A nanobody against a Fodinibius M23 peptidase

A tryptophan at the end of a glycine-rich loop distinguishes this site on Peptidase M23 from Fodinibius. The binder is a nanobody, and both chains are numbered sequentially, without an antibody numbering scheme. All structures and outcomes here come from computation, and no affinity is measured.

Target: MNTYSDYNFGKVMDYPDNRDALYLFDFSQGYDADFIRSKEWGIGKYNEKRSNMYLESMFHNERNVHMGIDIWTQTGAPVFSFWDGEVAYIQNNDQPGDYGPTIVIKYELNDSPLYALYGHLSEEALEMVSVGEAIKKGQKIATLGSQGVNGGWAPHLHFQLSVEDPQEADMPGVVAPENREEALQTFPDPRIVLGDLY

Starting binder: QVQLQESGGGLVQPGGSLRLSCAASGSVFVIMGAGWYRQAPGKQREQVATIMGRRGIKYADSVKGRFTISRDNAKNTVYLQMNSLKPEDTAVYYCNAAVLTVGGKLIESWGQGTQVTVSS

Predicted starting complex, target first:
């Protein structure tokens, strides 16, 4: 059930409102940047088990269930806040496979905090907003980073919610299957604020 | 394609040190994560150390405080510094990496292994 049905949230990117224009990727079969780039707008699903994307033996099958939603499009595409909030953390997670430039915004919804992570941003995003800055619904807060700065991925937004304070501009974007049930409570389905992208 | 090549193994006395290197070559854009594994005769392959994105570094309990994993992203090379070696560390050591290729594929690659023998 959507606990925020009384809110009129904004979009986090300029994807079309017609969800038939959004290509729904199946990352359980692995990662293919050329195929991803062939689509103007693509979606990576929440709660998807991605065994071949993160390669089990490398990560000991620990972290292959996706805890956010990916929105795949072009480098430089603008990123917006879905609601009024405050910038809680800014960090460049600049290791390969990581989020690259990252912003976490704290929102107050139904008298409770909700944190949203916006990852794989451009380096420009590190200077567009400041920690403690008030943010308005629909405000441009970043642009998407290139493969060279975003952790090595094709351009996309990793968008993830947390009901807990992450304490930094970072969240576990994937979890092990045995931790899935607990993680789904901590990192709720981003569609509760993004709507039914799929 | 991508190849991983280990080097730096050999024969060493107990208490000695070795540094293993694992160089990735071929169509490598970036190493996303890497690890060292070992297999002694008659035993299953076991994880020794891994280095992964923001979660950093993990070690097997048997090597904590003695082994150090590190990486040089510019050289596409991963290292294992092994200090205070014991006879129980004798094994073939394998490098493993998750590699993002220039062609945009994410693949897993394994090295051929390098022998480490700790004996008086």
């Amino acid at each position: 059930m959507n606990t925020y049905s009384d809110y009129n949230f904004g979009k986090v990117m300029d994807y079309p409102d017609n969800r038939d224009a959004l290509y729904l990727f199946d990352f359980s079969q692995g990662y293919d940047a050329d195929f991803i780039r062939s689509k103007e707008w693509g979606i990576g699903k929440y709660n998807e088990k991605r065994s071949n994307m993160y390669l089990e033996s490398m990560f000991h099958n620990e972290r292959n269930v996706h805890m956010g939603i990916d929105i795949w499009t072009q480098t430089g595409a603008p990123v917006f806040s879905f609601w009024d909030g405050e910038v809680a953390y800014i960090q460049n997670n600049d290791q390969p496979g990581d989020y690259g430039p990252t912003i976490v915004i704290k929102y107050e919804l139904n008298d409770s905090p909700l944190y949203a992570l916006y990852g794989h941003l451009s380096e420009e995003a590190l200077e567009m907003v400041s920690v403690g800055e008030a943010i308005k619904k629909g405000q441009k807060i970043a642009t998407l980073g290139s493969q060279g700065v975003n952790g090595g991925w094709a351009p996309h937004l990793h968008f993830q919610l947390s009901v807990e304070d992450p304490q930094e501009a970072d969240m576990p974007g994937v979890v092990a299957p045995e931790n899935r049930e607990e993680a789904l409570q901590t990192f709720p389905d981003p569609r509760i604020v993004l709507g039914d992208l799929y | 394609q991508v190849q991983l090549q280990e080097s730096g193994g050999g024969l060493v006395q107990p208490g000695g040190s070795l540094r293993l290197s694992c160089a990735a070559s071929g169509s490598v854009f970036v190493i996303m994560g890497a690890g060292w594994y070992r297999q002694a005769p008659g035993k299953q392959r076991e994880q020794v150390a891994t280095i992964m994105g923001r979660r950093g570094i993990k070690y097997a309990d048997s090597v904590k405080g003695r082994f150090t994993i590190s990486r040089d992203n510019a050289k596409n090379t991963v290292y294992l510094q092994m200090n205070s070696l014991k006879p129980e560390d004798t094994a073939v050591y394998y490098c493993n990496a998750a590699v993002l290729t220039v062609g945009g594929k994410l693949i897993e690659s394994w090295g051929q292994g390098t022998q480490v023998t700790v004996s008086s």

Each design mutates the baseline, the best binder so far.

1. Consider p.Leu106Val in CDR3, where leucine rests against target Tyr31 and Met53. Predicted affinity falls sharply, and the baseline stands. No reliable binding arrangement emerges; the shorter, β-branched valine may fit this hydrophobic patch poorly.

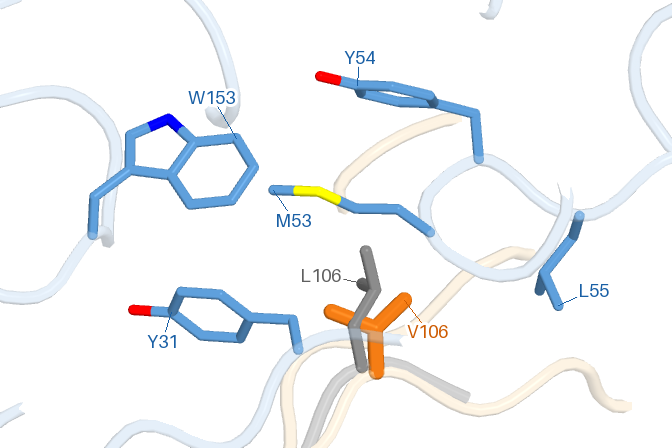
Mutation p.Leu106Val near target Tyr31, Met53 and Trp153, with the old side chain gray, the new one orange and target residues blue. Only one of the repeated predictions is pictured each time, with dashes for its possible hydrogen bonds; the text counts only contacts that most of the models share.

2. The same p.Leu106Val accompanies p.Gly104Tyr, at a CDR3 glycine that hydrogen-bonds to target Ala33, backbone to backbone. For this binder, the pair hinders predicted binding and is dropped. The complex again cannot be modelled confidently, so tyrosine evidently fails to rescue it.

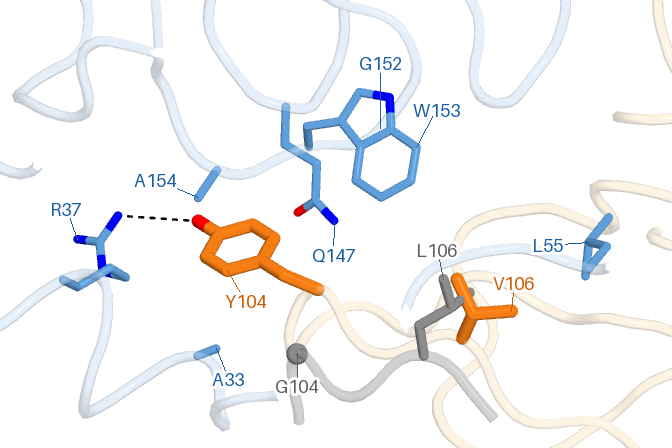
Mutations p.Gly104Tyr and p.Leu106Val, with target Ala33, Gln147 and Trp153.

3. In CDR2, p.Met52Trp replaces a methionine touching target Phe59. With it, the binder is predicted to bind far more avidly, and it becomes the baseline. The indole contacts target Tyr54, Phe59, Arg63, Gly97 and Trp153 and hydrogen-bonds to the Gly97 backbone. Filling this aromatic hollow probably outweighs binder Arg54 losing its salt bridge to target Asp98.

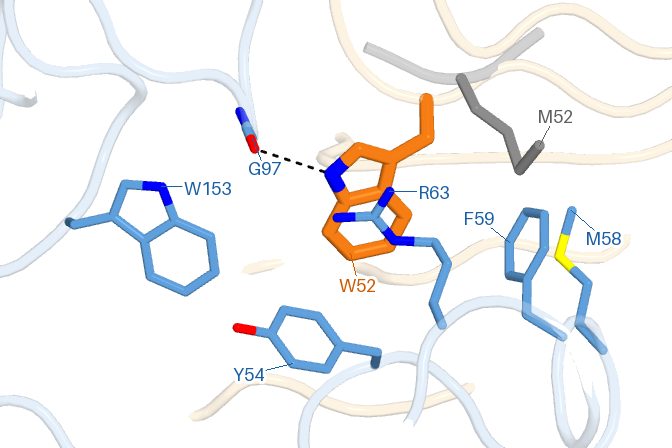
Mutation p.Met52Trp among target Tyr54, Phe59, Arg63, Gly97 and Trp153.

4. Binder Leu106 now lies against target Tyr31 and Trp153. If the binder is given p.Leu106Arg, it is expected to bind far worse, so leucine stays. The modelled placement becomes uncertain, perhaps because a long, charged side chain suits this patch badly.

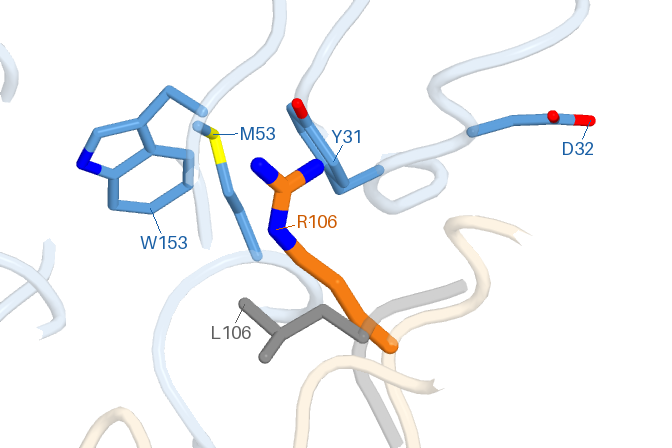
Mutation p.Leu106Arg laid onto the earlier design's pose, with target Tyr31, Asp32, Met53 and Trp153.

5. Consider p.Trp52Asp, which removes the indole from its hollow, with p.Ala98Tyr, at a CDR3 alanine touching target Leu55. Computed affinity drops steeply, and neither is kept. The binder shifts: its aspartate touches only target Leu55, while its tyrosine meets target Met53, Leu55 and Met58 and bonds to the Asn52 backbone. Losing the indole is a plausible cause, though the tyrosine could contribute.

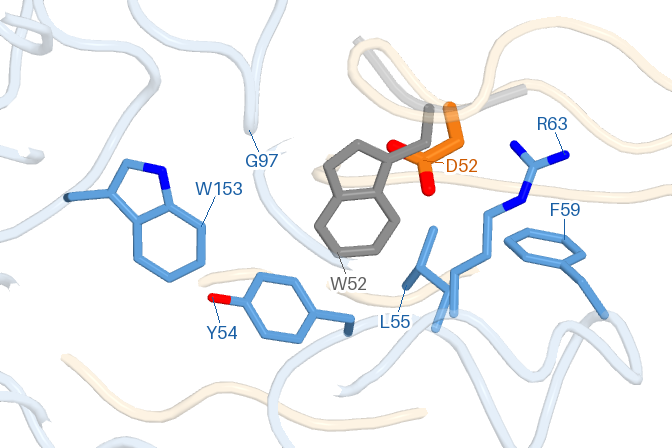
Mutation p.Trp52Asp, with target Tyr54, Leu55, Phe59 and Trp153.

6. This design combines p.Gly35Leu in CDR1, where glycine grazes target Met58, with p.Ala98Val, p.Gly104Asn and p.Leu106Ile, whose old residues meet target Leu55, Ala33 and the Tyr31–Trp153 pair, respectively. The set greatly hinders predicted binding and is discarded. Binder Leu35 and Val98 reach target Phe59, Asn104 adds hydrogen bonds to target Asp34 and Gln147, and Ile106 keeps leucine's partners. Binder Met32 loses target Pro96 and Gly152, but no single cause can be assigned.

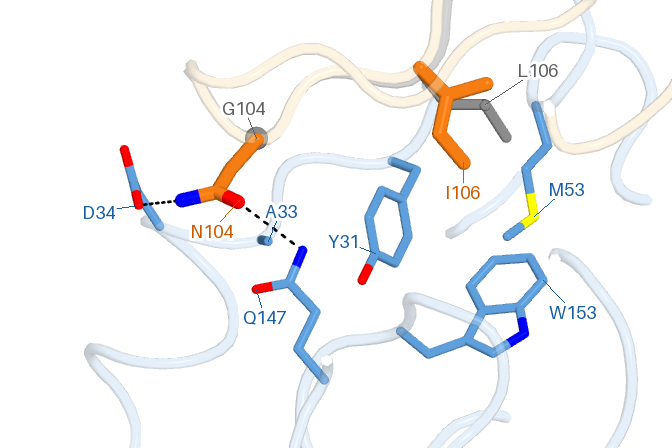
Mutations p.Gly104Asn and p.Leu106Ile, with target Tyr31, Ala33, Asp34, Gln147 and Trp153.

7. Mutation p.Phe29Ile alters a CDR1 contact with target Gln147, and p.Leu100Ile a CDR3 contact with target Tyr31 and Gly152. With both, the binder is predicted to bind about as before, and the baseline is unchanged. Binder Ile29 only brushes Gln147 and Ile100 retains just Tyr31. New contacts with target Pro96 may compensate.

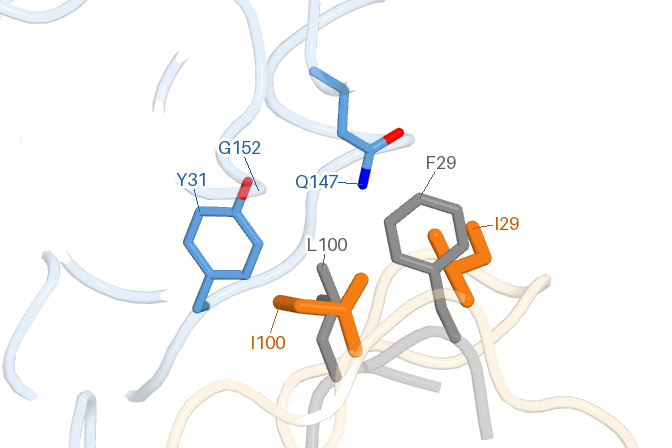
Mutations p.Leu100Ile and p.Phe29Ile, with target Tyr31, Gln147 and Gly152.

8. In CDR3, Glu108 leans on target Leu55 and hydrogen-bonds to Ser57. Given p.Glu108Met, the binder is expected to bind much worse, so glutamate remains. Methionine keeps the Leu55 contact but loses the hydrogen bond, suggesting that this position needs a polar group.

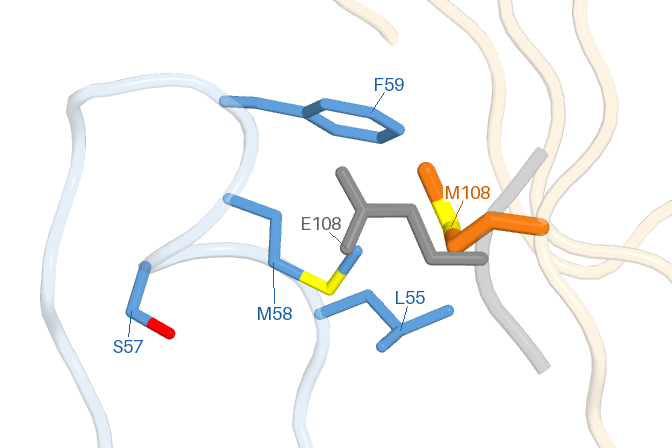
Mutation p.Glu108Met beside target Leu55, Ser57, Met58 and Phe59.

9. Consider p.Ile51Tyr, at a CDR2 residue scarcely touching target Phe59, with p.Lys105Leu, at a CDR3 lysine salt-bridged to target Asp32. Predicted affinity rises, and both enter the baseline. Binder Tyr51 remains marginal, while Leu105 touches Asp32 without the charge pairing. Elsewhere, binder Arg55 settles against target Asp170 and framework Arg71 bonds to target Gln95, so the benefit may be indirect.

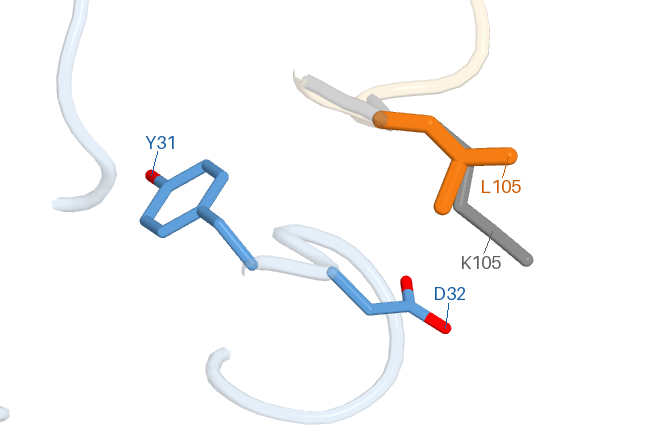
Mutation p.Lys105Leu beside target Tyr31 and Asp32.

10. Mutation p.Arg55Tyr removes a CDR2 salt bridge to target Asp170, while p.Ile107Val shortens a CDR3 residue skimming target Leu55. Together they strongly hinder computed binding and are dropped. Binder Val107 still skims Leu55, but Tyr55 lies against target Arg63, and binder Trp52 loses both that arginine and its bond to target Gly97. The tyrosine may be disturbing the indole's fit.

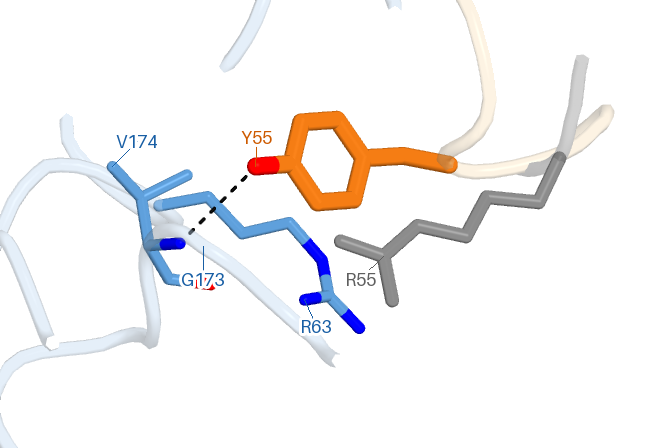
Mutation p.Arg55Tyr, with the old binder laid onto the new pose, near target Arg63, Gly173 and Val174.

11. This design pairs p.Phe29Ile, at the contact with target Gln147, and p.Leu106Ile, at the contact with target Tyr31 and Trp153. The binder is predicted to bind less avidly, and the baseline holds. Binder Ile29 again barely reaches Gln147; Ile106 keeps its partners, but binder Leu100 loses Tyr31. Since p.Phe29Ile appears in the neutral design 7, suspicion falls on β-branching at binder position 106, without proof.

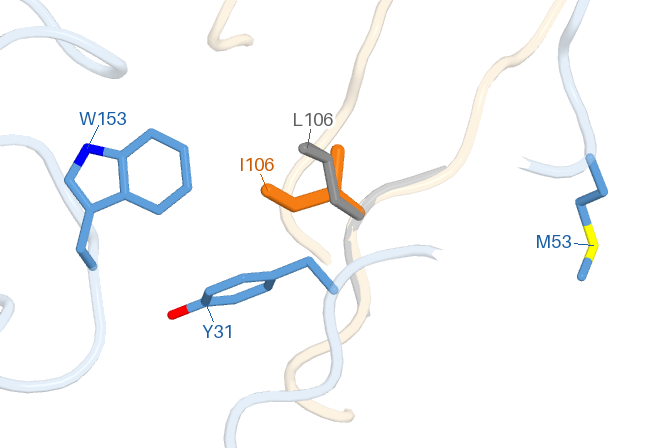
Mutation p.Leu106Ile against target Tyr31, Met53 and Trp153.

12. If the binder is given p.Gly104Pro, at the backbone link to target Ala33, it is expected to bind far worse, and glycine is retained. Proline preserves that link and touches target Ala33 and Asp34, although binder Glu108 leaves target Leu55. These contacts hardly explain the loss; the loop may need glycine's conformational freedom.

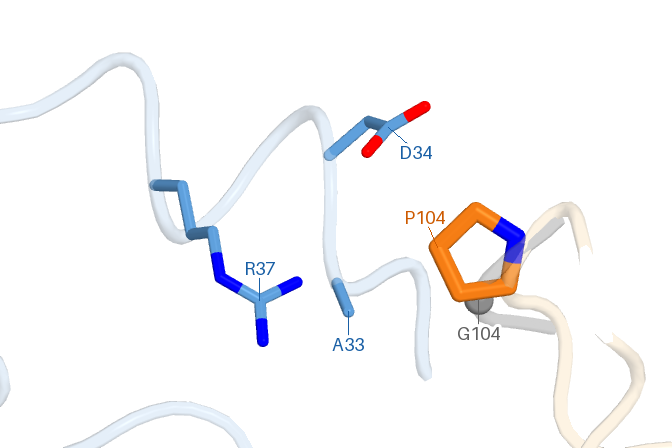
Mutation p.Gly104Pro near target Ala33, Asp34 and Arg37.

13. Consider p.Val30Trp in CDR1, p.Arg55Asn, p.Ala98Val and p.Glu108Ser. The old residues meet target Pro96, Asp170, Leu55 and the Leu55–Ser57 stretch, respectively. Predicted affinity increases, and all four join the baseline. Binder Trp30 spreads over target Pro96, Gly148, Gly151 and Gly152, and Asn55 hydrogen-bonds to target Glu168 and Asp170. Binder Val98 reaches target Phe59, while Ser108 bonds to the target Glu56 backbone. Broader packing with preserved polar contacts may explain the gain, but no mutation is isolated.

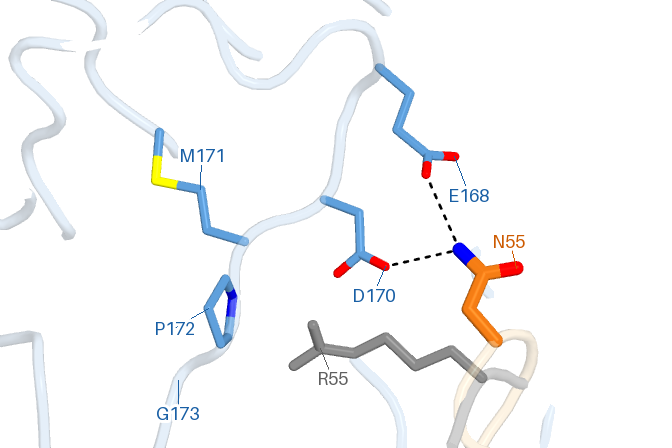
Mutation p.Arg55Asn beside target Glu168 and Asp170.

14. Mutation p.Asn55Arg replaces the amide bonded to target Glu168 and Asp170, and p.Leu105Trp enlarges the residue on target Asp32. The pair hinders predicted binding and is not kept. Arginine forms salt bridges to both acids, and tryptophan still touches only Asp32. The contacts leave the decline unexplained.

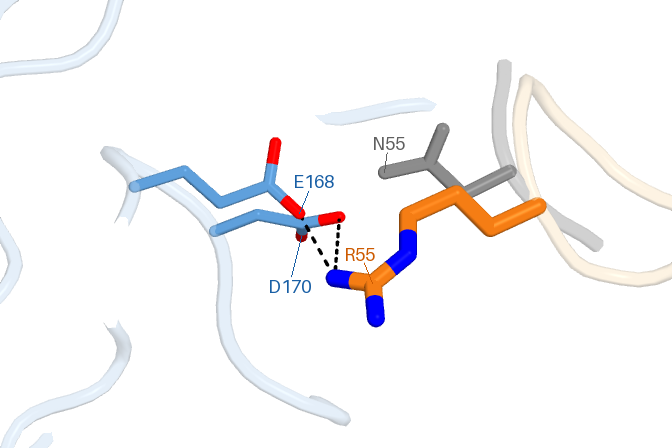
Mutation p.Asn55Arg with target Glu168 and Asp170.

15. In CDR1, p.Ile31Val alters a residue grazing target Pro96; in CDR2, p.Gly53Leu alters one grazing target Gln95, Pro96 and Asp98. With both, the binder is expected to bind far less avidly, and the baseline stands. Binder Val31 stays peripheral, while Leu53 presses on target Gly97. Binder Trp52 loses target Arg63, and binder Gln47 and Thr50 lose target Met58, possibly because leucine crowds a close approach.

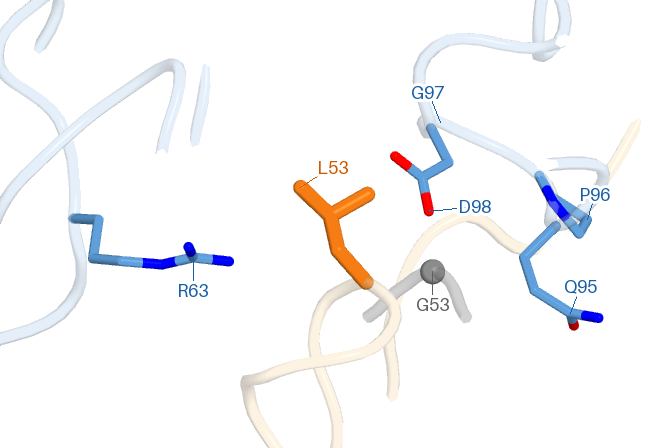
Mutation p.Gly53Leu near target Arg63, Gln95, Pro96, Gly97 and Asp98.

Design 13 is the best overall, with a confidently modelled interface and far better predicted binding than the start. It carries p.Val30Trp, p.Ile51Tyr, p.Met52Trp, p.Arg55Asn, p.Ala98Val, p.Lys105Leu and p.Glu108Ser.

Final binder: QVQLQESGGGLVQPGGSLRLSCAASGSVFWIMGAGWYRQAPGKQREQVATYWGRNGIKYADSVKGRFTISRDNAKNTVYLQMNSLKPEDTAVYYCNAVVLTVGGLLISSWGQGTQVTVSS

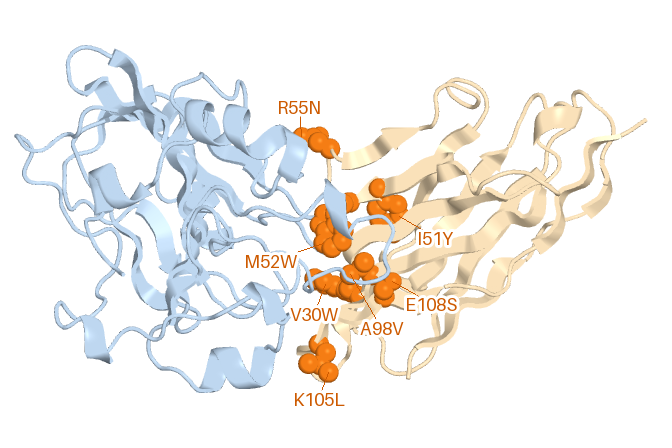
The final complex, target pale blue and binder pale orange, with side chains that differ from the start as orange spheres.

The predictions most clearly favor tryptophan at binder position 52, against target Tyr54, Phe59, Arg63 and Gly97, and leucine at 106, against target Tyr31, Met53 and Trp153. They also favor glycine at 104, beside target Ala33, and a hydrogen-bonding side chain at 108, near target Glu56 and Ser57. Support for binder Trp30 over the glycine-rich loop, Asn55 at the acidic pair, Val98 on target Phe59 and Leu105 on target Asp32 comes only from combinations.

The predictions disfavor valine or arginine at binder position 106, proline at 104 and methionine at 108. Less certainly, they argue against isoleucine at 106, aspartate at 52, leucine at 53 and tyrosine at 55. Extra salt bridges alone do not ensure better predicted binding to this target.